User: The target is a 4'-phosphopantetheinyl transferase family protein from Actinomyces.

Target sequence: MSALGIDAEPDRALSADVARALVMPADRLPDDAHALVALLCAKEAAAKAFVSMGAPTRDFRLSTVRFFDKDGFMVLGRDGHPAMNGKWRRSDGLVLAVVAVTCCDRPRF

Starting antibody Fv, with the heavy chain (HC) and light chain (LC) each numbered sequentially: VH: EVQLVESGGGLVQPGGSLRLSCAASGYTYIYQTMNWVRQAPGKGLEWMGWIFILTGETIYADSVKGRFTFSLDTSKSTAYLQMNSLRAEDTAVYYCARESSYNRFQYWGQGTLVTVSS VL: DIQMTQSPSSLSASVGDRVTITCKASQNVDKILAWYQQKPGKAPKALIYSASRLQSGVPYRFSGSGSGTDFTLTISSLQPEDFATYYCQQGLSDPYTFGQGTKVEIK

A model of the two together, with the target as the first chain:
Amino acid sequence: MSALGIDAEPDRALSADVARALVMPADRLPDDAHALVALLCAKEAAAKAFVSMGAPTRDFRLSTVRFFDKDGFMVLGRDGHPAMNGKWRRSDGLVLAVVAVTCCDRPRF
Amino acid sequence: EVQLVESGGGLVQPGGSLRLSCAASGYTYIYQTMNWVRQAPGKGLEWMGWIFILTGETIYADSVKGRFTFSLDTSKSTAYLQMNSLRAEDTAVYYCARESSYNRFQYWGQGTLVTVSS
Amino acid sequence: DIQMTQSPSSLSASVGDRVTITCKASQNVDKILAWYQQKPGKAPKALIYSASRLQSGVPYRFSGSGSGTDFTLTISSLQPEDFATYYCQQGLSDPYTFGQGTKVEIK
Repeated sequence: MSALGIDAEPDRALSADVARALVMPADRLPDDAHALVALLCAKEAAAKAFVSMGAPTRDFRLSTVRFFDKDGFMVLGRDGHPAMNGKWRRSDGLVLAVVAVTCCDRPRF
Repeated sequence: EVQLVESGGGLVQPGGSLRLSCAASGYTYIYQTMNWVRQAPGKGLEWMGWIFILTGETIYADSVKGRFTFSLDTSKSTAYLQMNSLRAEDTAVYYCARESSYNRFQYWGQGTLVTVSS
Repeated sequence: DIQMTQSPSSLSASVGDRVTITCKASQNVDKILAWYQQKPGKAPKALIYSASRLQSGVPYRFSGSGSGTDFTLTISSLQPEDFATYYCQQGLSDPYTFGQGTKVEIK
């Protein structure tokens, strides 16, 4: 099964309340000044991918995201859903994230 | 500069208790975990669990669950490891390690030795 | 739990030799794999993260490769200061697990 999720967010500081609601204990943030926005973007992209697969709607904050290099992340599998691979970057005042479920390759920008 | 300093190790009898401290300096990232890793003499590394600095939520390895408790005092930038019902096989050097980006333990304390003698 | 198995458990090699240590995960860990060097009496030191990314300050003779379940740490030309025990570690899921270690002895 193939699915794609894309999200873009303004590259701005999140409020403390938003950050506390967003970050789950199993999340792992990137080494970046804008790590919280990257996490938000990755979780929103994952939620869109789940919807495109016909999965039940879930709180997007519950997706577990593990950043593992400068531009890559994984959304861990949950409740029978497969893990997804993602890419993110900052460009022109935005943070962009793409996730996909494919047999072999990570998404590209 | 990030530093972690463990303290509180020593000699304890089986069935005893001991509390280790891990004092952090340099900076505090509340969105990271503090991890405890131990190493028995001449053996490999064993992850014991983590505490999430923001919420105090914990995960324990099965080998220590129920006997060991992690806690934080964020006003002192210090994590604690409470060890109860100690056994000879708990003899080890105990490290605290902060998980940084990219899922690695980049910062480690120097370790503190706990010896449980029968 | 994801089991990490290193091979070999120990080896002896001469200065200048190419050394290869393998690590096998019982489940797919993608590239979420780190390597550590530990010298006697010292805390472990991160060498490689994300399977192939070199930690700042680590000599270029160290390299990592692999994805999924099979990973390799290579020392291209062994130096006397590389006497140590090496560990792989998966960071994908709790519980985090280490390989049993590979002790490298310099002849």

Model: All structures and binding effects here are model predictions, so experiments might show something different.

User: What does HC E99T do in the first trial?

Model: It is predicted to bind far worse, so the parent sequence stays. HC E99, in CDR-H3, lies against target R28 and forms a salt bridge with it. With threonine, the antibody has no reliable modelled placement. A short, branched side chain may be unable to reach the arginine.

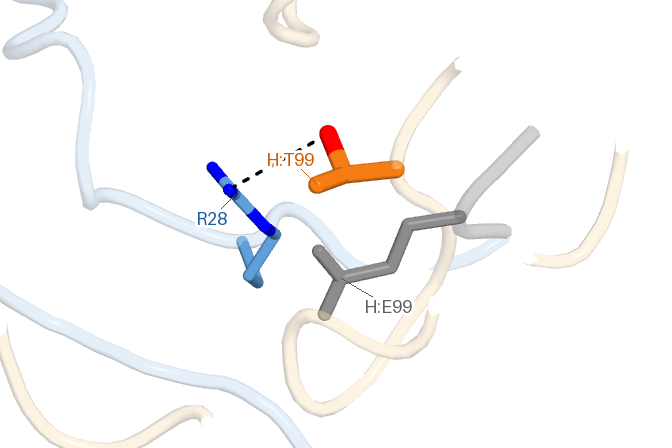
HC E99T is shown near target R28, with the old side chain gray, the new one orange and target residues blue. Only one of the repeated predictions is pictured each time, with dashes for its possible hydrogen bonds; the discussion ignores those that don't recur across predictions.

User: What about HC T33Q, in CDR-H1?

Model: The change is predicted to be neutral and is not kept. HC T33 only grazes target P25 and R28. The longer glutamine rests against R28 and hydrogen bonds to it and to the P25 backbone, while LC S50 moves its hydrogen bond from the backbone of target F68 to that of D69. The new bonds may only repay the cost of taking polar groups out of water.

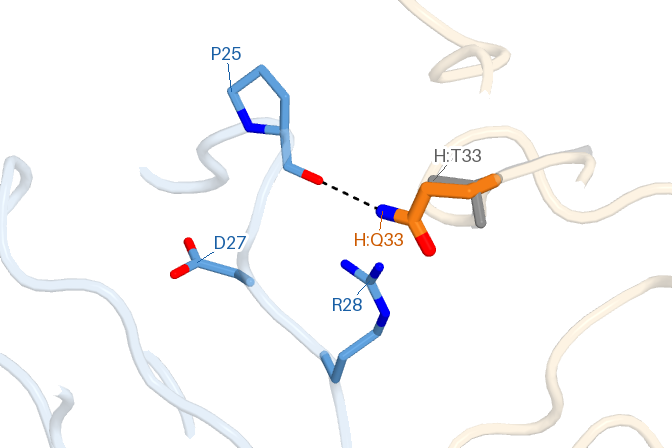
HC T33Q is shown with target P25, D27 and R28.

User: And LC G91A, in CDR-L3?

Model: Alanine is predicted to be tolerated, with no gain, so glycine remains. Both residues hydrogen bond to target R66 through their backbone, which likely explains why an added methyl group matters little.

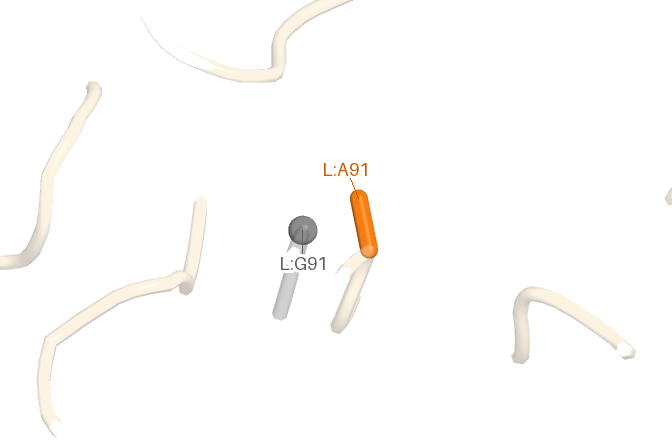
LC G91A is shown, with no target residue close enough to draw.

User: How do HC N103R, LC D30E and LC S93F fare together?

Model: Predicted affinity decreases sharply, and the changes are dropped. In the parent sequence, HC N103 in CDR-H3 contacts target R28, LC D30 in CDR-L1 contacts target M74, and LC S93 in CDR-L3 brushes target R66. The variant has no dependable pose. Another arginine near R28 and R66 could be repelled, though this trial cannot single out a cause.

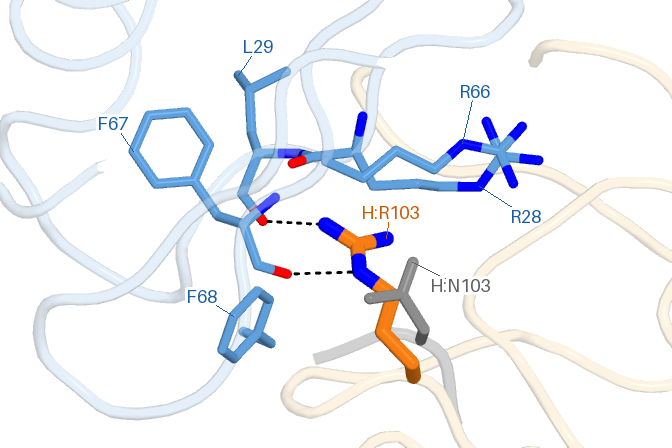
HC N103R is shown with target R28, L29, R66, F67 and F68.

User: What happens with HC L54F, LC K31F and LC Y96L?

Model: The set is predicted to be neutral and is not carried forward. In CDR-H2, HC F54 keeps leucine's contact with target R20 and adds A19. In CDR-L1, LC F31 meets target F68, as lysine does. In CDR-L3, LC L96 gives up tyrosine's hydrogen bond to target R28.

Elsewhere, LC R53 gains a salt bridge with target D69, while HC F52, HC Y102 and LC I32 lose contact with target M24, D31 and F68, respectively. Gains and losses may cancel.

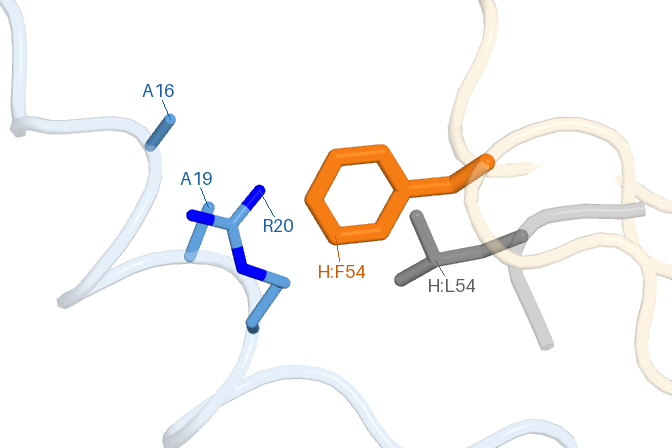
HC L54F is shown with target A16, A19 and R20.

User: Does HC Y31F make a difference?

Model: Predicted affinity is about the same, and the parent sequence stands. Either ring at this CDR-H1 position sits against target A19, V23, L29 and L36. That patch is hydrophobic, which suggests that the ring does the work and the hydroxyl adds little.

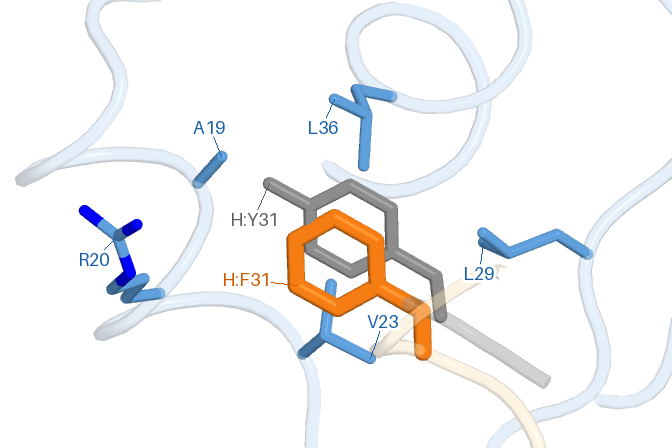
HC Y31F is shown with target A19, R20, V23, L29 and L36.

User: What comes of combining HC E99F, LC D30Y and LC K31F?

Model: This variant is predicted to bind better and becomes the parent sequence. HC F99 loses the salt bridge to target R28 but still lies against it, and an aromatic face can suit arginine's flat, charged end. LC Y30 keeps aspartate's contact with target M74 and reaches A83. LC F31 covers target M74 as well as F68. Rings plausibly suit this nonpolar surface better than charges, although no change can be credited individually.

The pose also shifts. HC N103 gains a hydrogen bond to target R66, and LC R53 a salt bridge with target D69. HC E57 draws back from target P25, and HC S101 from target P30 and D31.

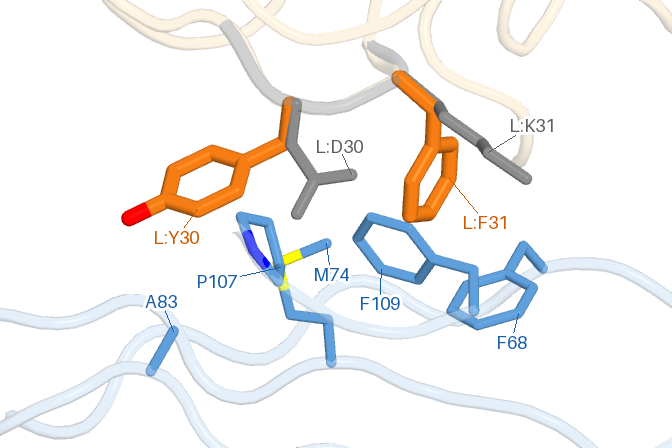
LC D30Y and LC K31F are shown with target F68, M74, A83, P107 and F109, the old binder overlaid on the new pose.

User: What is the effect of HC W50T?

Model: It is predicted to be highly damaging, so tryptophan stays. HC W50, in CDR-H2, rests on target P25, and with threonine the complex cannot be placed with confidence. Proline fits well against aromatic faces, and threonine probably leaves a gap there.

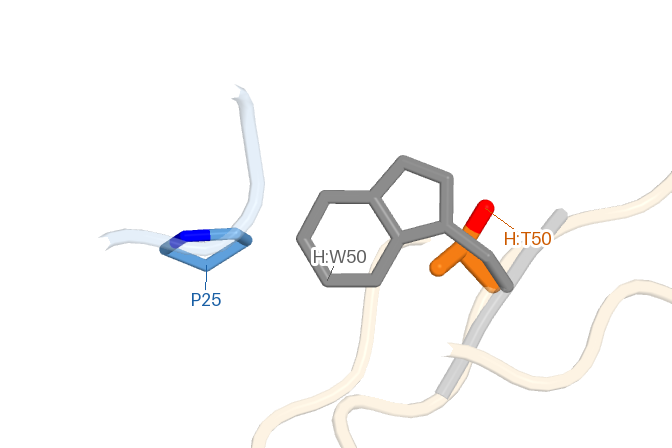
HC W50T is shown with target P25, the variant overlaid on the earlier design's pose.

User: How about HC T33N, HC L54Y and LC N28P?

Model: Together they score far below the parent sequence and are discarded. In the parent sequence, HC T33 now contacts target P25, and HC L54 lies against target R20 and hydrogen bonds to it through its own backbone. LC N28, in CDR-L1, has no lasting target contact. The variant's binding mode is uncertain. Proline could distort CDR-L1, or either HC change could disturb the fit, but the contacts do not say which.

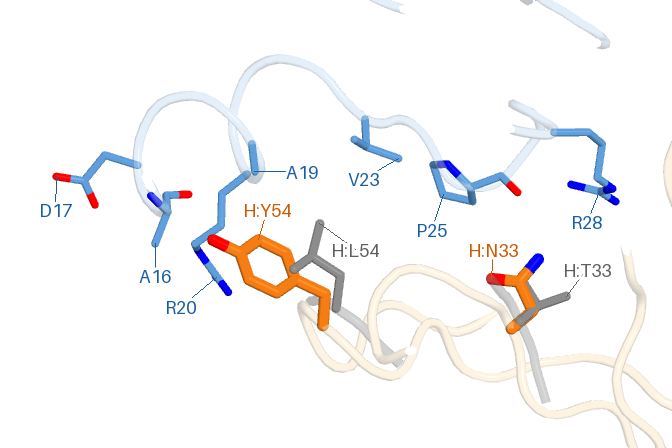
HC L54Y and HC T33N are shown with target A16, D17, A19, R20, V23, P25 and R28, the variant overlaid on the earlier design's pose.

User: And HC L54F with HC E57D and HC F99L?

Model: The combination is predicted to be strongly deleterious and is not kept. It alters the contact of HC L54 with target R20, the glancing contact of HC E57 in CDR-H2 with target P25, and the ring of HC F99 against target R28. No trustworthy pose emerges. Since HC L54F is tolerated in an earlier combination, losing the ring at HC 99 is a plausible but unproven cause.

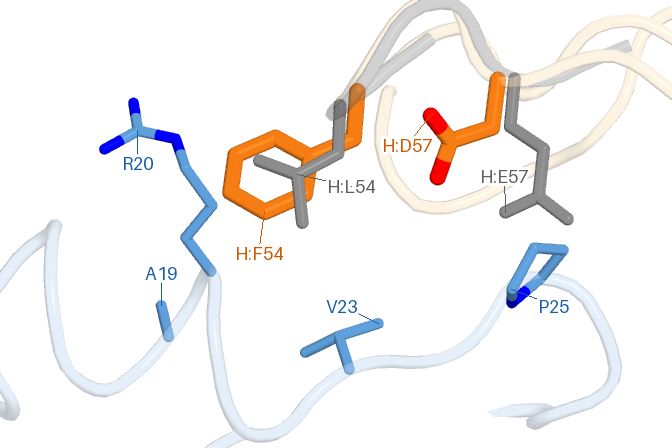
HC L54F and HC E57D are shown with target A19, R20, V23 and P25.

User: What does HC S100I do?

Model: Predicted affinity decreases steeply, so serine remains. HC S100, in CDR-H3, hardly reaches target R28, yet isoleucine leaves the antibody without a well-defined placement. Target contacts do not explain this. A bulky side chain might distort the loop.

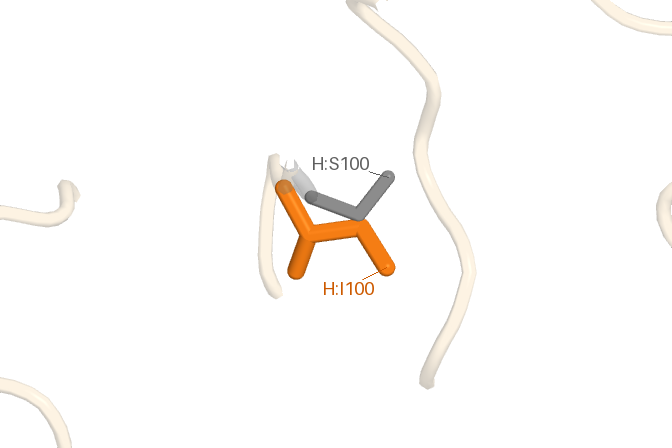
HC S100I is shown overlaid on the earlier design's pose, with no target residue close enough to draw.

User: What about HC N103D?

Model: This change is predicted to be beneficial and joins the parent sequence. Asparagine hydrogen bonds to target R66, whereas aspartate lies against R66 and forms salt bridges with both it and R28. HC S101 also regains target P30, and LC I32 contacts target M74. Because the side chains are similar in size, the likely advantage is a negative charge between the arginines.

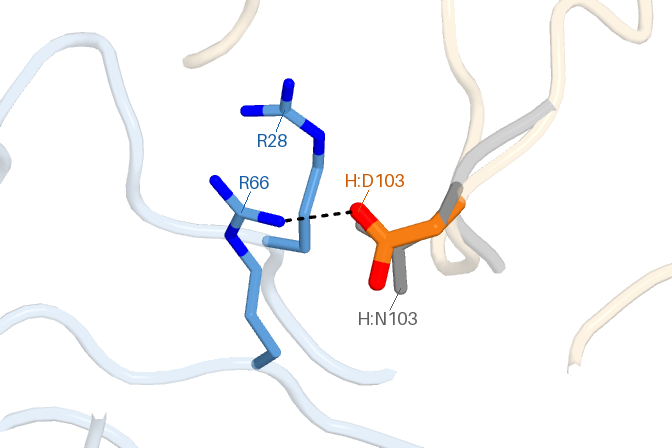
HC N103D is shown with target R28 and R66.

User: How do HC L54W, LC Y30N and LC R53H compare?

Model: The variant is predicted to bind worse, and the parent sequence is retained. HC W54 still touches target R20 but lacks the backbone hydrogen bond. LC N30 keeps target M74 but loses A83. In CDR-L2, LC H53 makes a hydrogen bond to target D69 in place of arginine's salt bridge. Any of these losses could contribute.

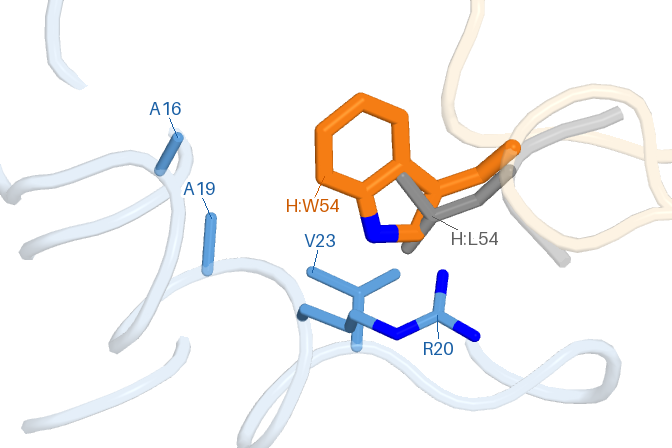
HC L54W is shown with target A16, A19, R20 and V23.

User: What happens with HC F52G, HC S100L and HC D103G?

Model: They are predicted to be very damaging and are left out. The glycines remove the CDR-H2 ring that covers target V23, M24 and P25, and the carboxylate that pairs with target R28 and R66. Leucine adds bulk where HC S100 only skims R28. The pose becomes unreliable, and the blame cannot be apportioned.

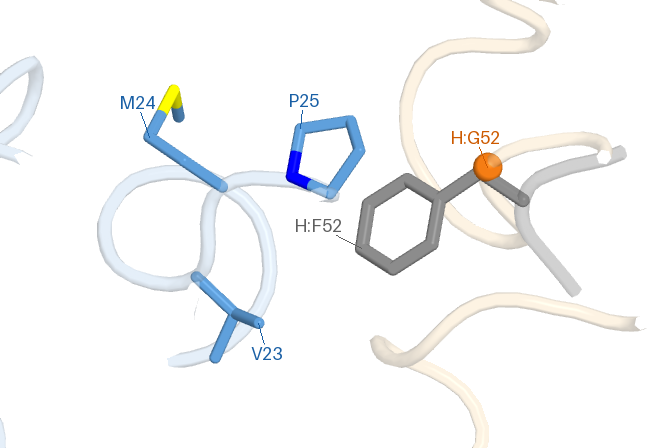
HC F52G is shown with target V23, M24 and P25.

User: And HC S101T, LC I32L and LC R53N?

Model: These are predicted to be neutral overall, so the parent sequence is unchanged. In CDR-H3, HC T101 adds target L29 to serine's contacts with P30 and D31. In CDR-L1, LC L32 meets target M74 just as isoleucine does. LC N53 trades the salt bridge with target D69 for a hydrogen bond. That bridge may be dispensable, or the added contact may offset its loss.

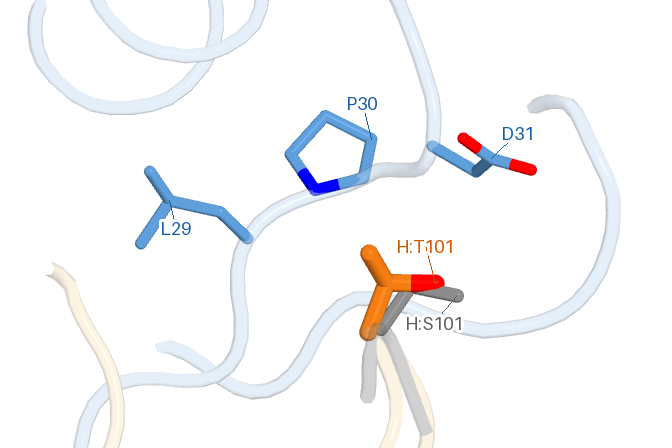
HC S101T is shown with target L29, P30 and D31.

User: What does HC Q32F do?

Model: It scores below the parent sequence and is not adopted. HC Q32, in CDR-H1, lightly touches target D27 and R28, while phenylalanine makes no consistent target contact. HC D103 sits more closely against R28, without apparent benefit. A polar side chain may suit this charged edge better, though the contacts explain little.

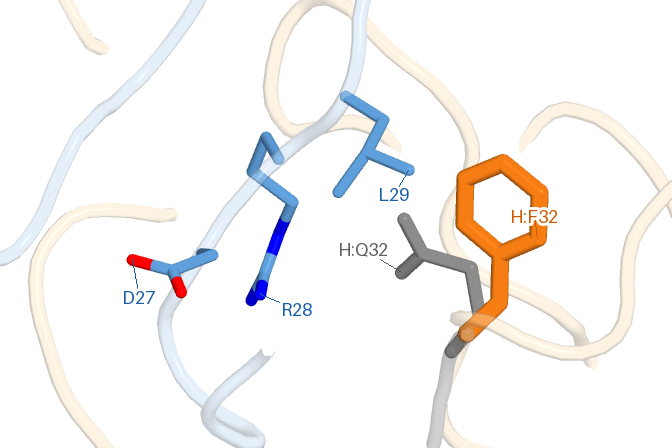
HC Q32F is shown with target D27, R28 and L29.

User: Which design is best overall, and what does this target want from a binder?

Model: The best design carries HC E99F, HC N103D, LC D30Y and LC K31F. It is predicted to bind far better than the start, with moderate confidence in the modelled interface.

Final sequence: VH: EVQLVESGGGLVQPGGSLRLSCAASGYTYIYQTMNWVRQAPGKGLEWMGWIFILTGETIYADSVKGRFTFSLDTSKSTAYLQMNSLRAEDTAVYYCARFSSYDRFQYWGQGTLVTVSS VL: DIQMTQSPSSLSASVGDRVTITCKASQNVYFILAWYQQKPGKAPKALIYSASRLQSGVPYRFSGSGSGTDFTLTISSLQPEDFATYYCQQGLSDPYTFGQGTKVEIK

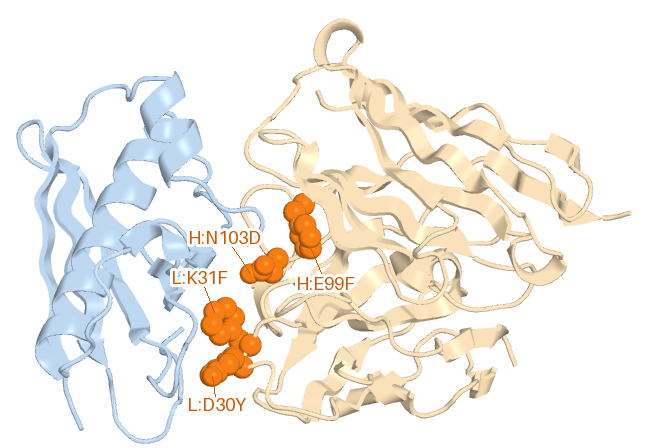
The final complex is shown with the target pale blue, the binder pale orange and side chains that differ from the start as orange spheres.

The predictions favor aromatic rings over the target's nonpolar patches: tyrosine or phenylalanine at HC 31 against A19, V23, L29 and L36, HC W50 and F52 around P25, and LC Y30 and F31 over F68, M74 and A83. HC F99 lies against target R28, though its benefit is seen only together with those LC rings. HC Y102 adds contacts with target F67, F68 and the D69 backbone.

The clearest polar preference is aspartate at HC 103, between target R28 and R66. The backbones of LC G91 and L92 also engage R66, LC Y96 hydrogen bonds to R28, and LC R53 pairs with target D69, a site that may accept a neutral partner.

The predictions argue against threonine at HC 50 or 99, bulk at HC 100 and phenylalanine at HC 32. Less certainly, since the evidence comes from combined changes, they also disfavor removing the HC F52 ring or putting arginine or glycine at HC 103.